# Tuning a minibinder against flagellar protein FliT

The target was the flagellar protein FliT from Aquaspirillaceae, or possibly one domain of it. The binder was a helical miniprotein of 79 residues.

Target sequence: MSEGAFADWLAVLTLAQQAHEAVSQADWDTFLQLEDQYFSALAATQARPVNIASLDADRHEAFTQLVQQVIDLHQETALLAEGYRNQLADELALTSNQGRLLKLYK

Starting binder: MSRKLTDENREKFIEIIKKIAGDDEEMEKKALEALEKMNGMFAQLLINIFASFDLDDPEDRKIAYERLDNILKKFIANQ

In silico complex, binder last:
Amino acid sequence: MSEGAFADWLAVLTLAQQAHEAVSQADWDTFLQLEDQYFSALAATQARPVNIASLDADRHEAFTQLVQQVIDLHQETALLAEGYRNQLADELALTSNQGRLLKLYK
Amino acid sequence: MSRKLTDENREKFIEIIKKIAGDDEEMEKKALEALEKMNGMFAQLLINIFASFDLDDPEDRKIAYERLDNILKKFIANQ
């Protein structure tokens, strides 16, 4: 896989991996800090899109695997974050200030 | 990152959905219903992914259709 052709998407993958690790460790400060970086990396993929029709078969498959990894990480990360947020909100129903703060980061 | 889907991205994704689904009304309906539940970051990710396809090319449309179907199955299961 040529790094130049997929550099922007590799950055997205790296940030998706970092976000998944942060959520898995309940490191919400890191998770929230990664949000701006993830958005910036996505903007680059919009500005310089990969033209899948121009790829040979090997590079087409590499791109497919790369974006599938990003999709899978995003969906798993979102599931973990939603589950934790719901669990914590339920446990903090008796302490409204903490529950309110966590809902602001939903 | 924005948690809410912008009107611009909603319109872009609707156009993508219609091109991918073609005459498959069930796929189109399922995708549009899922879009209403997506946050803005996930919608932007999918828009950028599908921008790489030439949706006027039948072979690209087949690949895009399978990918969208897989994404929607996981998304719906996680709701």
């Amino acid at each position: 896989m040529s790094e130049g052709a997929f550099a922007d998407w590799l950055a997205v993958l790296t940030l998706a991996q970092q976000a998944h690790e942060a959520v898995s460790q309940a490191d919400w400060d890191t998770f929230l800090q990664l949000e701006d970086q993830y958005f910036s990396a996505l903007a680059a993929t919009q500005a310089r899109p990969v033209n899948i029709a121009s790829l040979d078969a090997d590079r087409h498959e590499a791109f497919t695997q790369l974006v599938q990894q990003v999709i899978d990480l995003h969906q798993e990360t979102a599931l973990l974050a939603e589950g934790y947020r719901n669990q914590l909100a339920d446990e903090l129903a008796l302490t409204s200030n903490q529950g309110r703060l966590l809902k602001l980061y939903k | 990152m924005s948690r809410k889907l912008t009107d611009e991205n909603r319109e872009k994704f609707i156009e993508i959905i219609k091109k991918i689904a073609g005459d498959d009304e069930e796929m189109e309906k399922k995708a549009l219903e899922a879009l209403e539940k997506m946050n803005g970051m996930f919608a932007q990710l999918l828009i950028n992914i599908f921008a790489s396809f030439d949706l006027d090319d039948p072979e690209d449309r087949k690949i895009a259709y399978e990918r969208l179907d897989n994404i929607l199955k996981k998304f719906i299961a996680n709701q």

The site on FliT was mostly helical. It combined nonpolar residues, including Trp9, Leu42, Phe63, Val67 and Ile71, with polar ones such as Gln46, His74 and Gln75, and took in a loop at Val50 and Asn51. The binder faced it mainly with helices 3 and 4.

All structures and binding changes described here were computed, not measured in the lab. Each mutant was compared with the working design, meaning the best binder up to that point, and every replacement was made in the binder.

## 1. Phe42Asp + Leu45Lys + Ser52Arg + Asn78Arg

This mutant was predicted to bind much more weakly. Originally, binder Phe42 lay against target His74 and Gln75, Leu45 against a largely nonpolar patch around target Trp9, and Asn78 against target Leu79. Binder Ser52 hydrogen-bonded to the target backbone at Val50 and Ile52. The mutant could not be placed reliably. Burying new charges was a plausible cause, but no single replacement could be blamed.

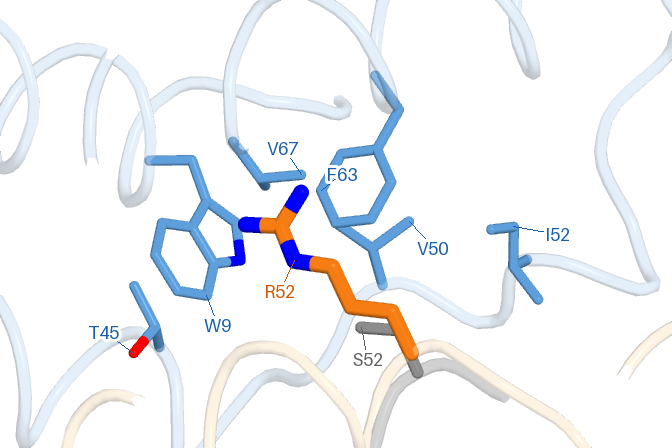
Ser52Arg overlaid on the earlier pose near target Val50, Ile52 and Phe63, with the old side chain gray, the new one orange and target residues blue. Throughout, dashed lines are the polar contacts of just the one model drawn; only those that persist from model to model count as bonds in the text.

## 2. Ser2Gln + Lys12Asn + Gln44Leu + Phe75His

Together, these replacements were predicted to destabilize the complex greatly. The original residues only grazed target Glu35, Leu42, Gln46 and Gln75, yet the mutant had no dependable binding geometry. Such light contacts did not explain so large a loss.

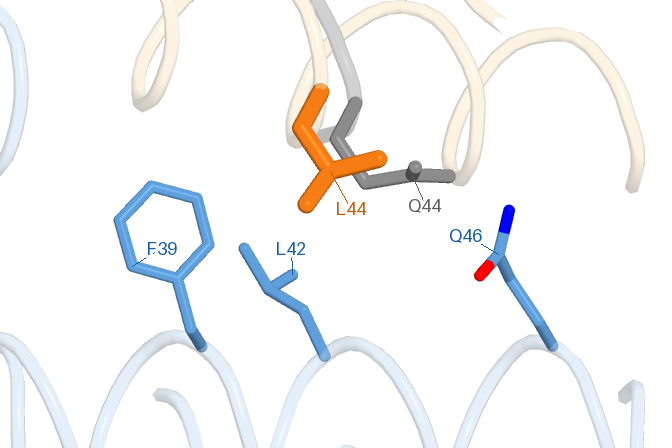
Gln44Leu beside target Phe39, Leu42 and Gln46.

## 3. Phe42Asn

Phe42Asn was predicted to weaken binding sharply. The phenylalanine on binder helix 3 had rested against target His74 and Gln75, and with asparagine the binder's placement became uncertain. A small polar amide probably could not replace the broad packing surface of the ring.

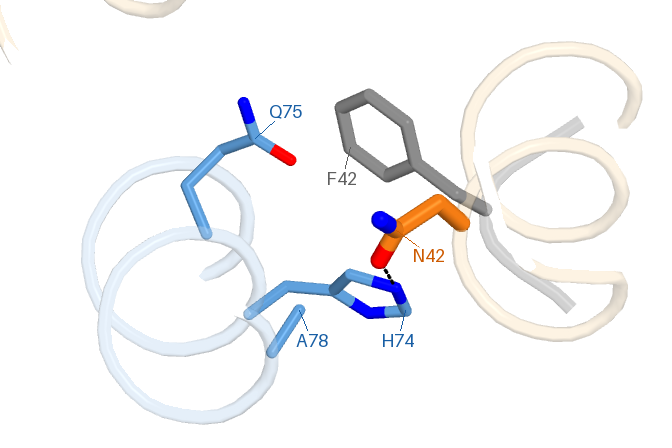
Phe42Asn with target His74, Gln75 and Ala78.

## 4. Lys12Glu

The Lys12Glu mutant was predicted to bind about as well as the working design and was not kept. On binder helix 1, lysine had brushed target Gln46, while glutamate made no lasting contact. Elsewhere, a hydrogen bond to target Gln68 appeared and one to Glu35 disappeared. This peripheral position seemed to tolerate either charge.

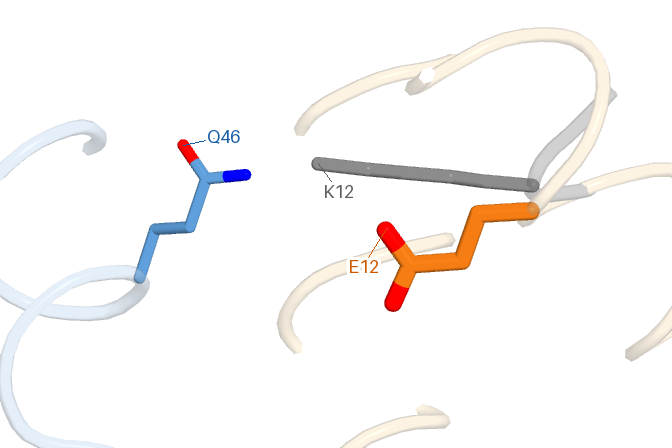
Lys12Glu near target Gln46.

## 5. Asp60Leu

With Asp60Leu, the binder was predicted to bind much more tightly, and this mutant became the working design. The aspartate on binder helix 4 had no stable partner on the target, whereas leucine lightly touched target Ile52 and Ala53. A hydrophobic side chain probably suited that nonpolar patch better than a carboxylate, although so slight a contact did not fully explain the gain.

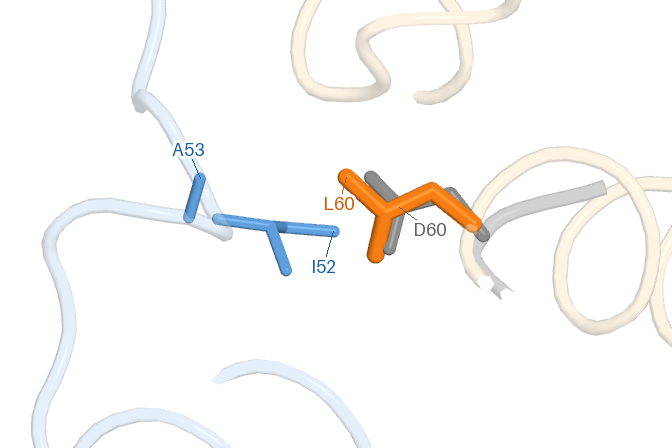
Asp60Leu beside target Ile52 and Ala53.

## 6. Ile47Leu

Ile47Leu left predicted binding essentially unchanged and was set aside. Isoleucine on binder helix 3 had not engaged the target, and leucine only skimmed target Gln46, while binder Leu45 lost contact with target Ile71. Exchanging similar side chains at the margin appeared to matter little.

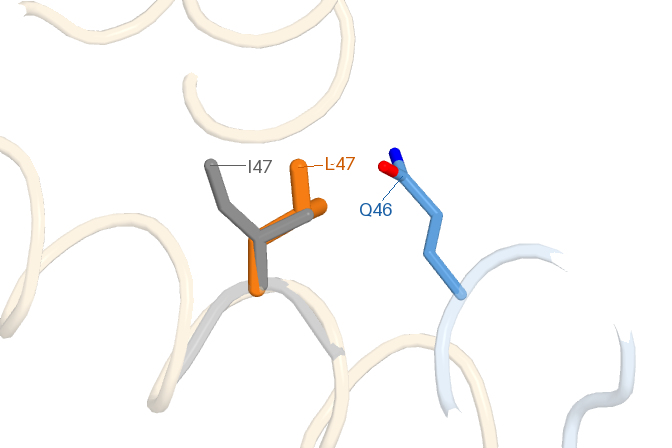
Ile47Leu near target Gln46.

## 7. Phe42Leu

The Phe42Leu mutant was predicted to bind far more weakly. In the working design, the ring met target Ile71, His74 and Gln75, but leucine yielded no trustworthy arrangement of the complex. Taken with Phe42Asn, this suggested that hydrophobicity alone was insufficient and that the ring's size or flat shape mattered.

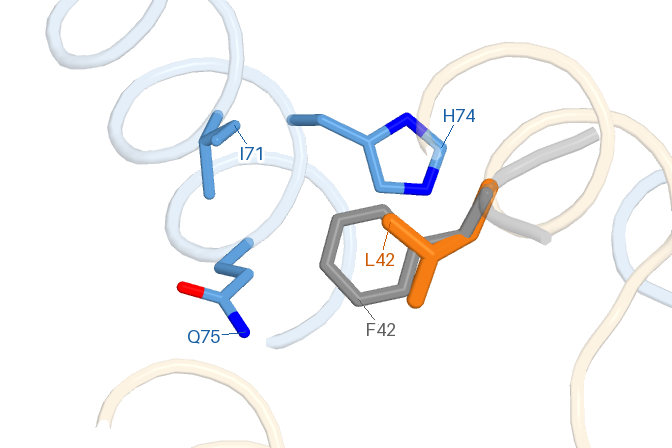
Phe42Leu with target Ile71, His74 and Gln75.

## 8. Ile63Glu

Ile63Glu was predicted to stabilize the complex greatly and joined Asp60Leu in the working design. Isoleucine on binder helix 4 had made no persistent contact, while glutamate hydrogen-bonded to target His60 and Thr64. Binder Leu60 also settled against target Ile52, although hydrogen bonds to target Gln46 were lost. The carboxylate probably helped by accepting hydrogen bonds, which a hydrocarbon side chain cannot do.

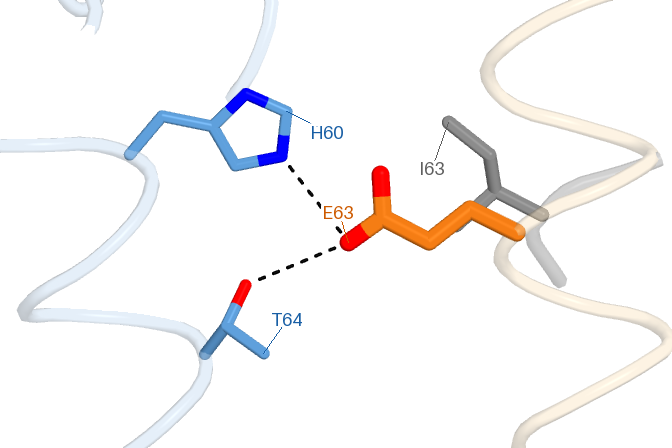
Ile63Glu with target His60 and Thr64.

## 9. Leu45Phe

Much weaker binding was predicted for Leu45Phe. Leucine on binder helix 3 had nestled among target Trp9, Leu42, Val70 and His74, and the phenylalanine mutant could not be positioned with confidence. The pocket was probably too tight for a larger, rigid ring.

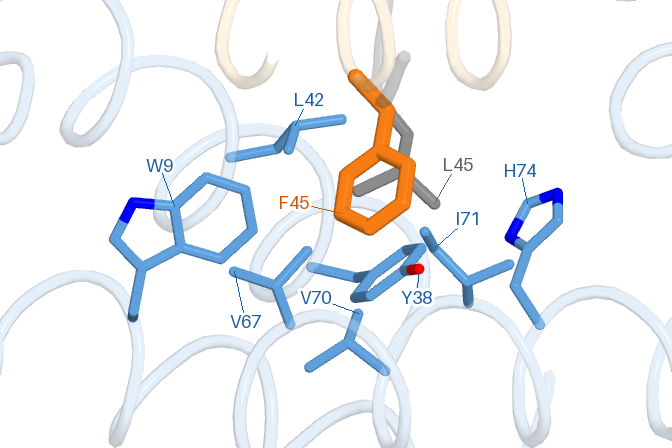
Leu45Phe among target Trp9, Leu42, Val70 and His74.

## 10. Asn48Val

Asn48Val was predicted to destabilize the complex severely. Asparagine on binder helix 3 had lain against target Trp9 and Gln46 while hydrogen-bonding to target Thr45 and the backbone of Leu42. Valine kept similar packing but lost these bonds, suggesting that the amide did more than fill space.

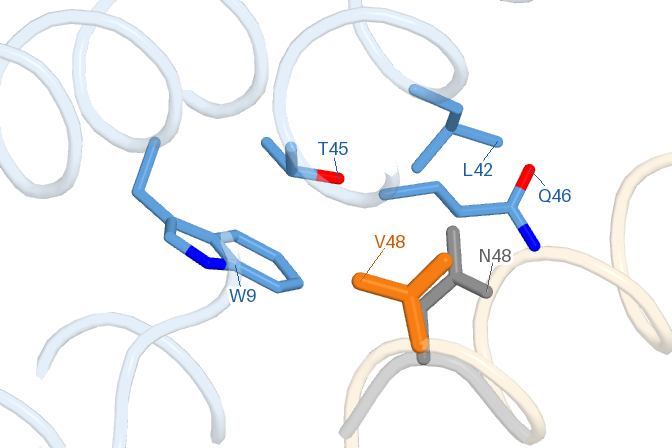
Asn48Val with target Trp9, Leu42, Thr45 and Gln46.

## 11. Phe42Thr + Gln44Met + Asn48Tyr + Ile49Ser

This combination was predicted to bind much more weakly. Binder Thr42 hydrogen-bonded to target His74 but lost Gln75, and binder Met44 added contact with target Phe39. Binder Tyr48 lacked asparagine's hydrogen bonds, while Ser49 scarcely reached target Trp9, Val67 and Ile71, where isoleucine had fitted closely. The losses apparently outweighed the gains, though their shares could not be separated.

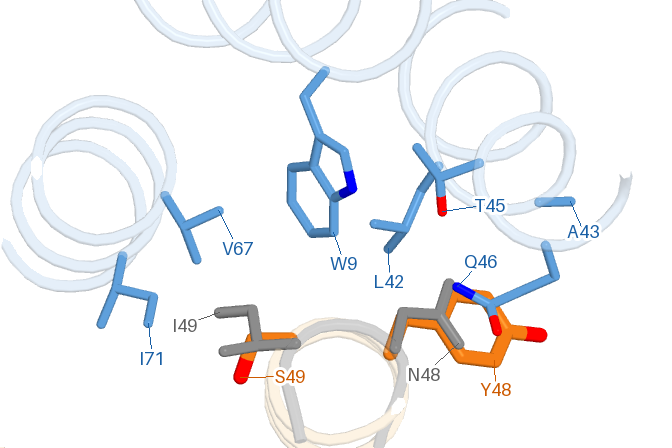
Asn48Tyr and Ile49Ser near target Trp9, Thr45, Gln46, Val67 and Ile71.

## 12. Leu60Met

Predicted binding stayed about level with Leu60Met, so leucine was retained. Leucine had contacted target Ile52 and Ala53, and methionine kept the contact with Ile52. Either nonpolar side chain seemed able to cover this patch.

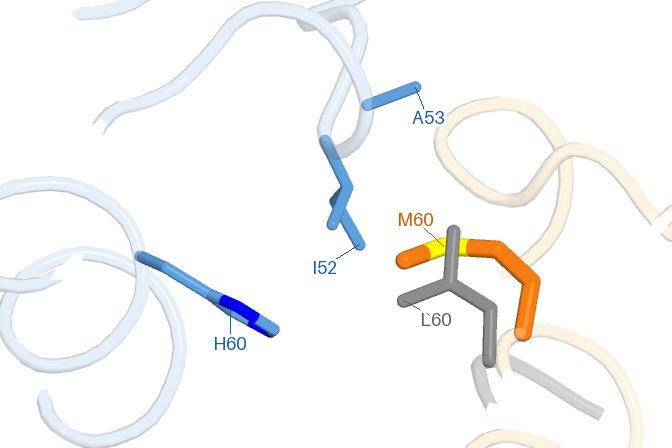
Leu60Met with target Ile52, Ala53 and His60.

## 13. Ile20Leu

Ile20Leu was predicted neither to stabilize nor to destabilize the complex appreciably, and it was not adopted. Neither side chain at this position on binder helix 1 engaged the target. A new contact between binder Met1 and target Phe31 brought no evident benefit.

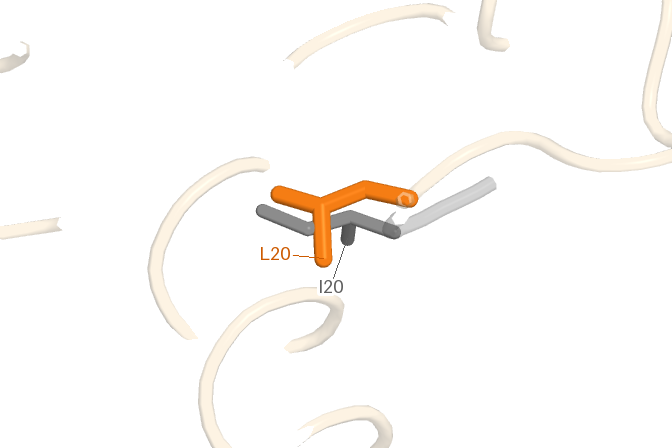
Ile20Leu, with no target residue close enough to be drawn.

## 14. Met27Leu + Asn39Asp + Ile47Leu + Ile49Phe

This mutant was predicted to bind more tightly, and all four replacements entered the working design. On binder helix 3, Phe49 kept isoleucine's contacts with target Val67 and Ile71, gave up Trp9, and reached Phe63 and Thr64. In a binder loop, Asp39 gained a hydrogen bond to target His74.

Binder Leu27 made no steady contact, and Leu47, neutral when tried alone earlier, only grazed target Gln46. The larger ring and the new hydrogen bond were therefore plausible contributors, but neither was tested separately.

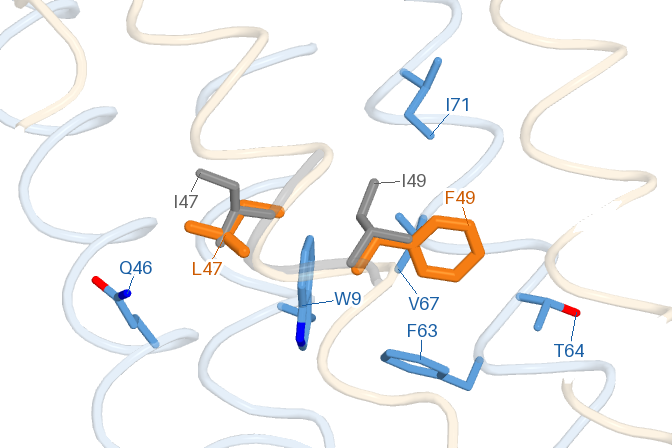
Ile49Phe and Ile47Leu with target Gln46, Phe63, Thr64, Val67 and Ile71.

## 15. Met1Tyr + Phe42Ile + Glu63Asn + Lys74Arg

These replacements were predicted to destabilize the complex markedly. Binder Tyr1 reached target Phe31, Tyr38, His74 and Thr77, where methionine had only brushed Glu35. Binder Arg74 kept the salt bridge to target Asp72 and added a hydrogen bond to Gln68.

However, binder Asn63 lost the hydrogen bond to target His60, and binder Phe49, Leu60 and Arg67 each lost a contact. Binder Ile42 kept the same neighbors but lacked the ring. The cause was not isolated, but new contacts evidently did not guarantee a better design.

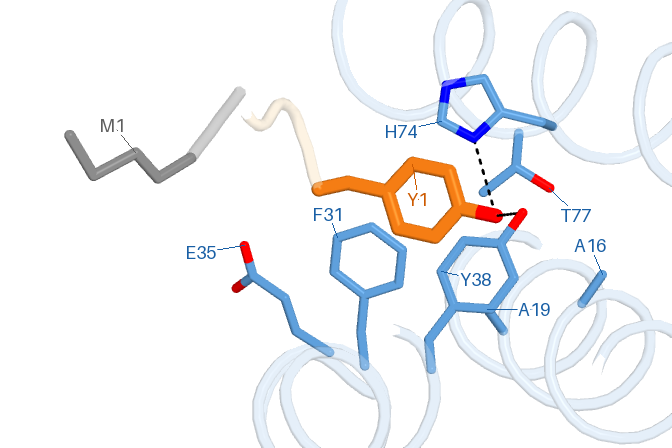
Met1Tyr near target Phe31, Glu35, Tyr38, His74 and Thr77, with the old binder overlaid on the new pose.

## 16. Ser2Pro

The Ser2Pro mutant was predicted to bind about equally well and was not carried forward. Serine in the binder's N-terminal loop had only a glancing contact with target Glu35, so little seemed lost when proline made none.

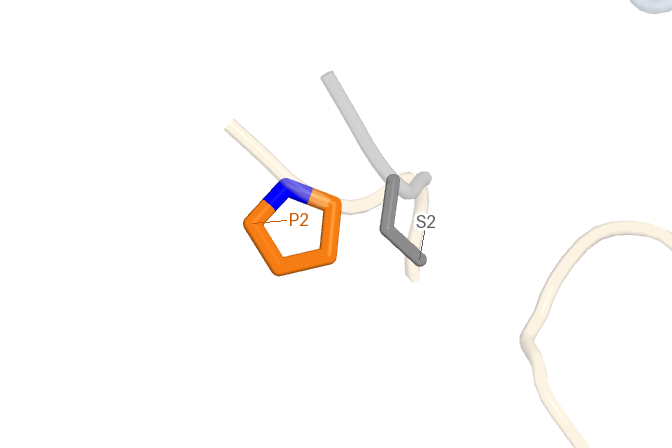
Ser2Pro, with no target residue near enough to show.

## 17. Lys30Gln

Lys30Gln made no appreciable difference to predicted binding, and the working design stood. Neither residue on binder helix 2 held a contact with the target, so the positive charge appeared dispensable there.

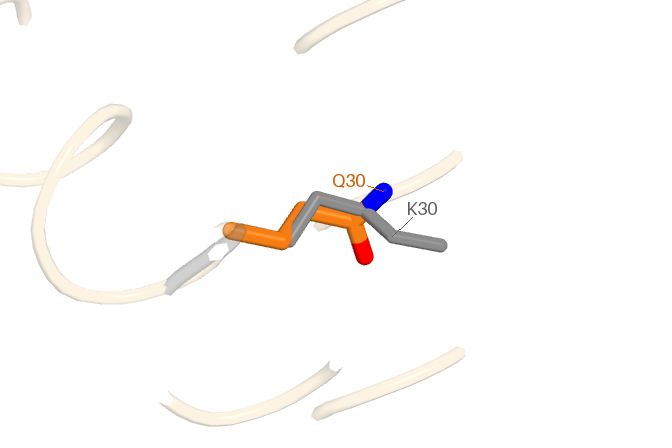
Lys30Gln, with no target residue within drawing range.

## 18. Lys62Glu

With Lys62Glu, the complex was predicted to be about as stable as before, and lysine was kept. Neither side chain engaged the target, though neighboring binder Glu63 lost some packing against target His60. The contrast with Ile63Glu suggested that glutamate on helix 4 helped where it had partners, rather than simply by adding negative charge.

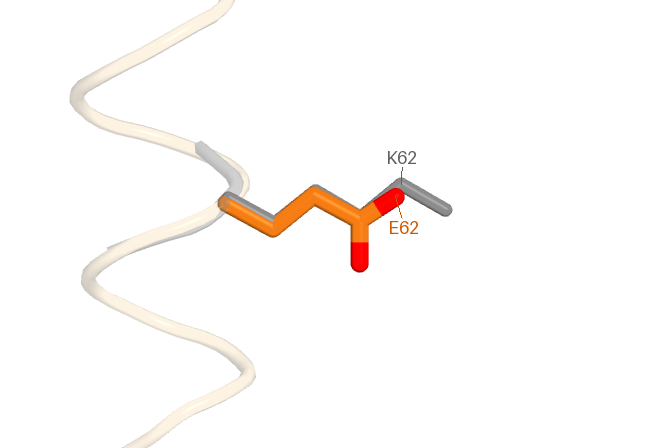
Lys62Glu, with no target residue close enough to appear.

## The best design

The best design was mutant 14, which was predicted to bind much more tightly than the starting binder. It carried Met27Leu + Asn39Asp + Ile47Leu + Ile49Phe + Asp60Leu + Ile63Glu.

Final binder: MSRKLTDENREKFIEIIKKIAGDDEELEKKALEALEKMDGMFAQLLLNFFASFDLDDPELRKEAYERLDNILKKFIANQ

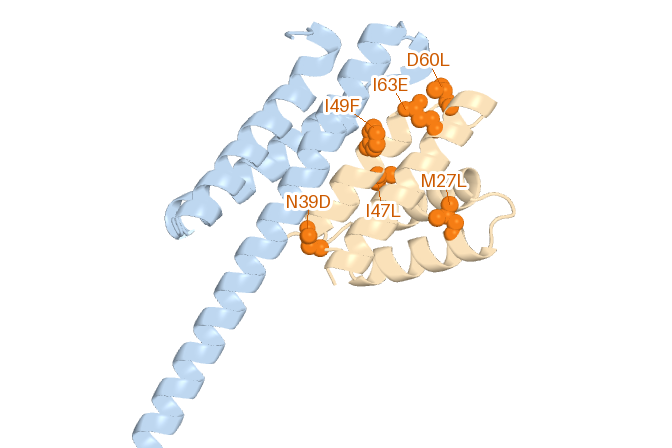
The whole final complex, with the target pale blue, the binder pale orange and side chains that differ from the start as orange spheres.

## What FliT wants from a binder

The predictions favored a closely fitted binder helix 3: phenylalanine at 42 against target Ile71, His74 and Gln75, leucine at 45 in the pocket by target Trp9, and asparagine at 48 to hydrogen-bond with target Thr45 and the Leu42 backbone. Binder Phe49 and Asp39 were favored as part of a group. Binder Ser52 bonded to the target backbone but was never varied alone.

On binder helix 4, the predictions favored leucine or methionine at 60 beside target Ile52, and glutamate at 63 facing target His60. Single replacements at binder positions 2, 12, 20, 30, 47 and 62 made little difference.

The changes to avoid, according to the predictions, were removing the ring at binder position 42, placing one at 45, giving up the hydrogen bonds at 48, and introducing several charges into the packed interface at once.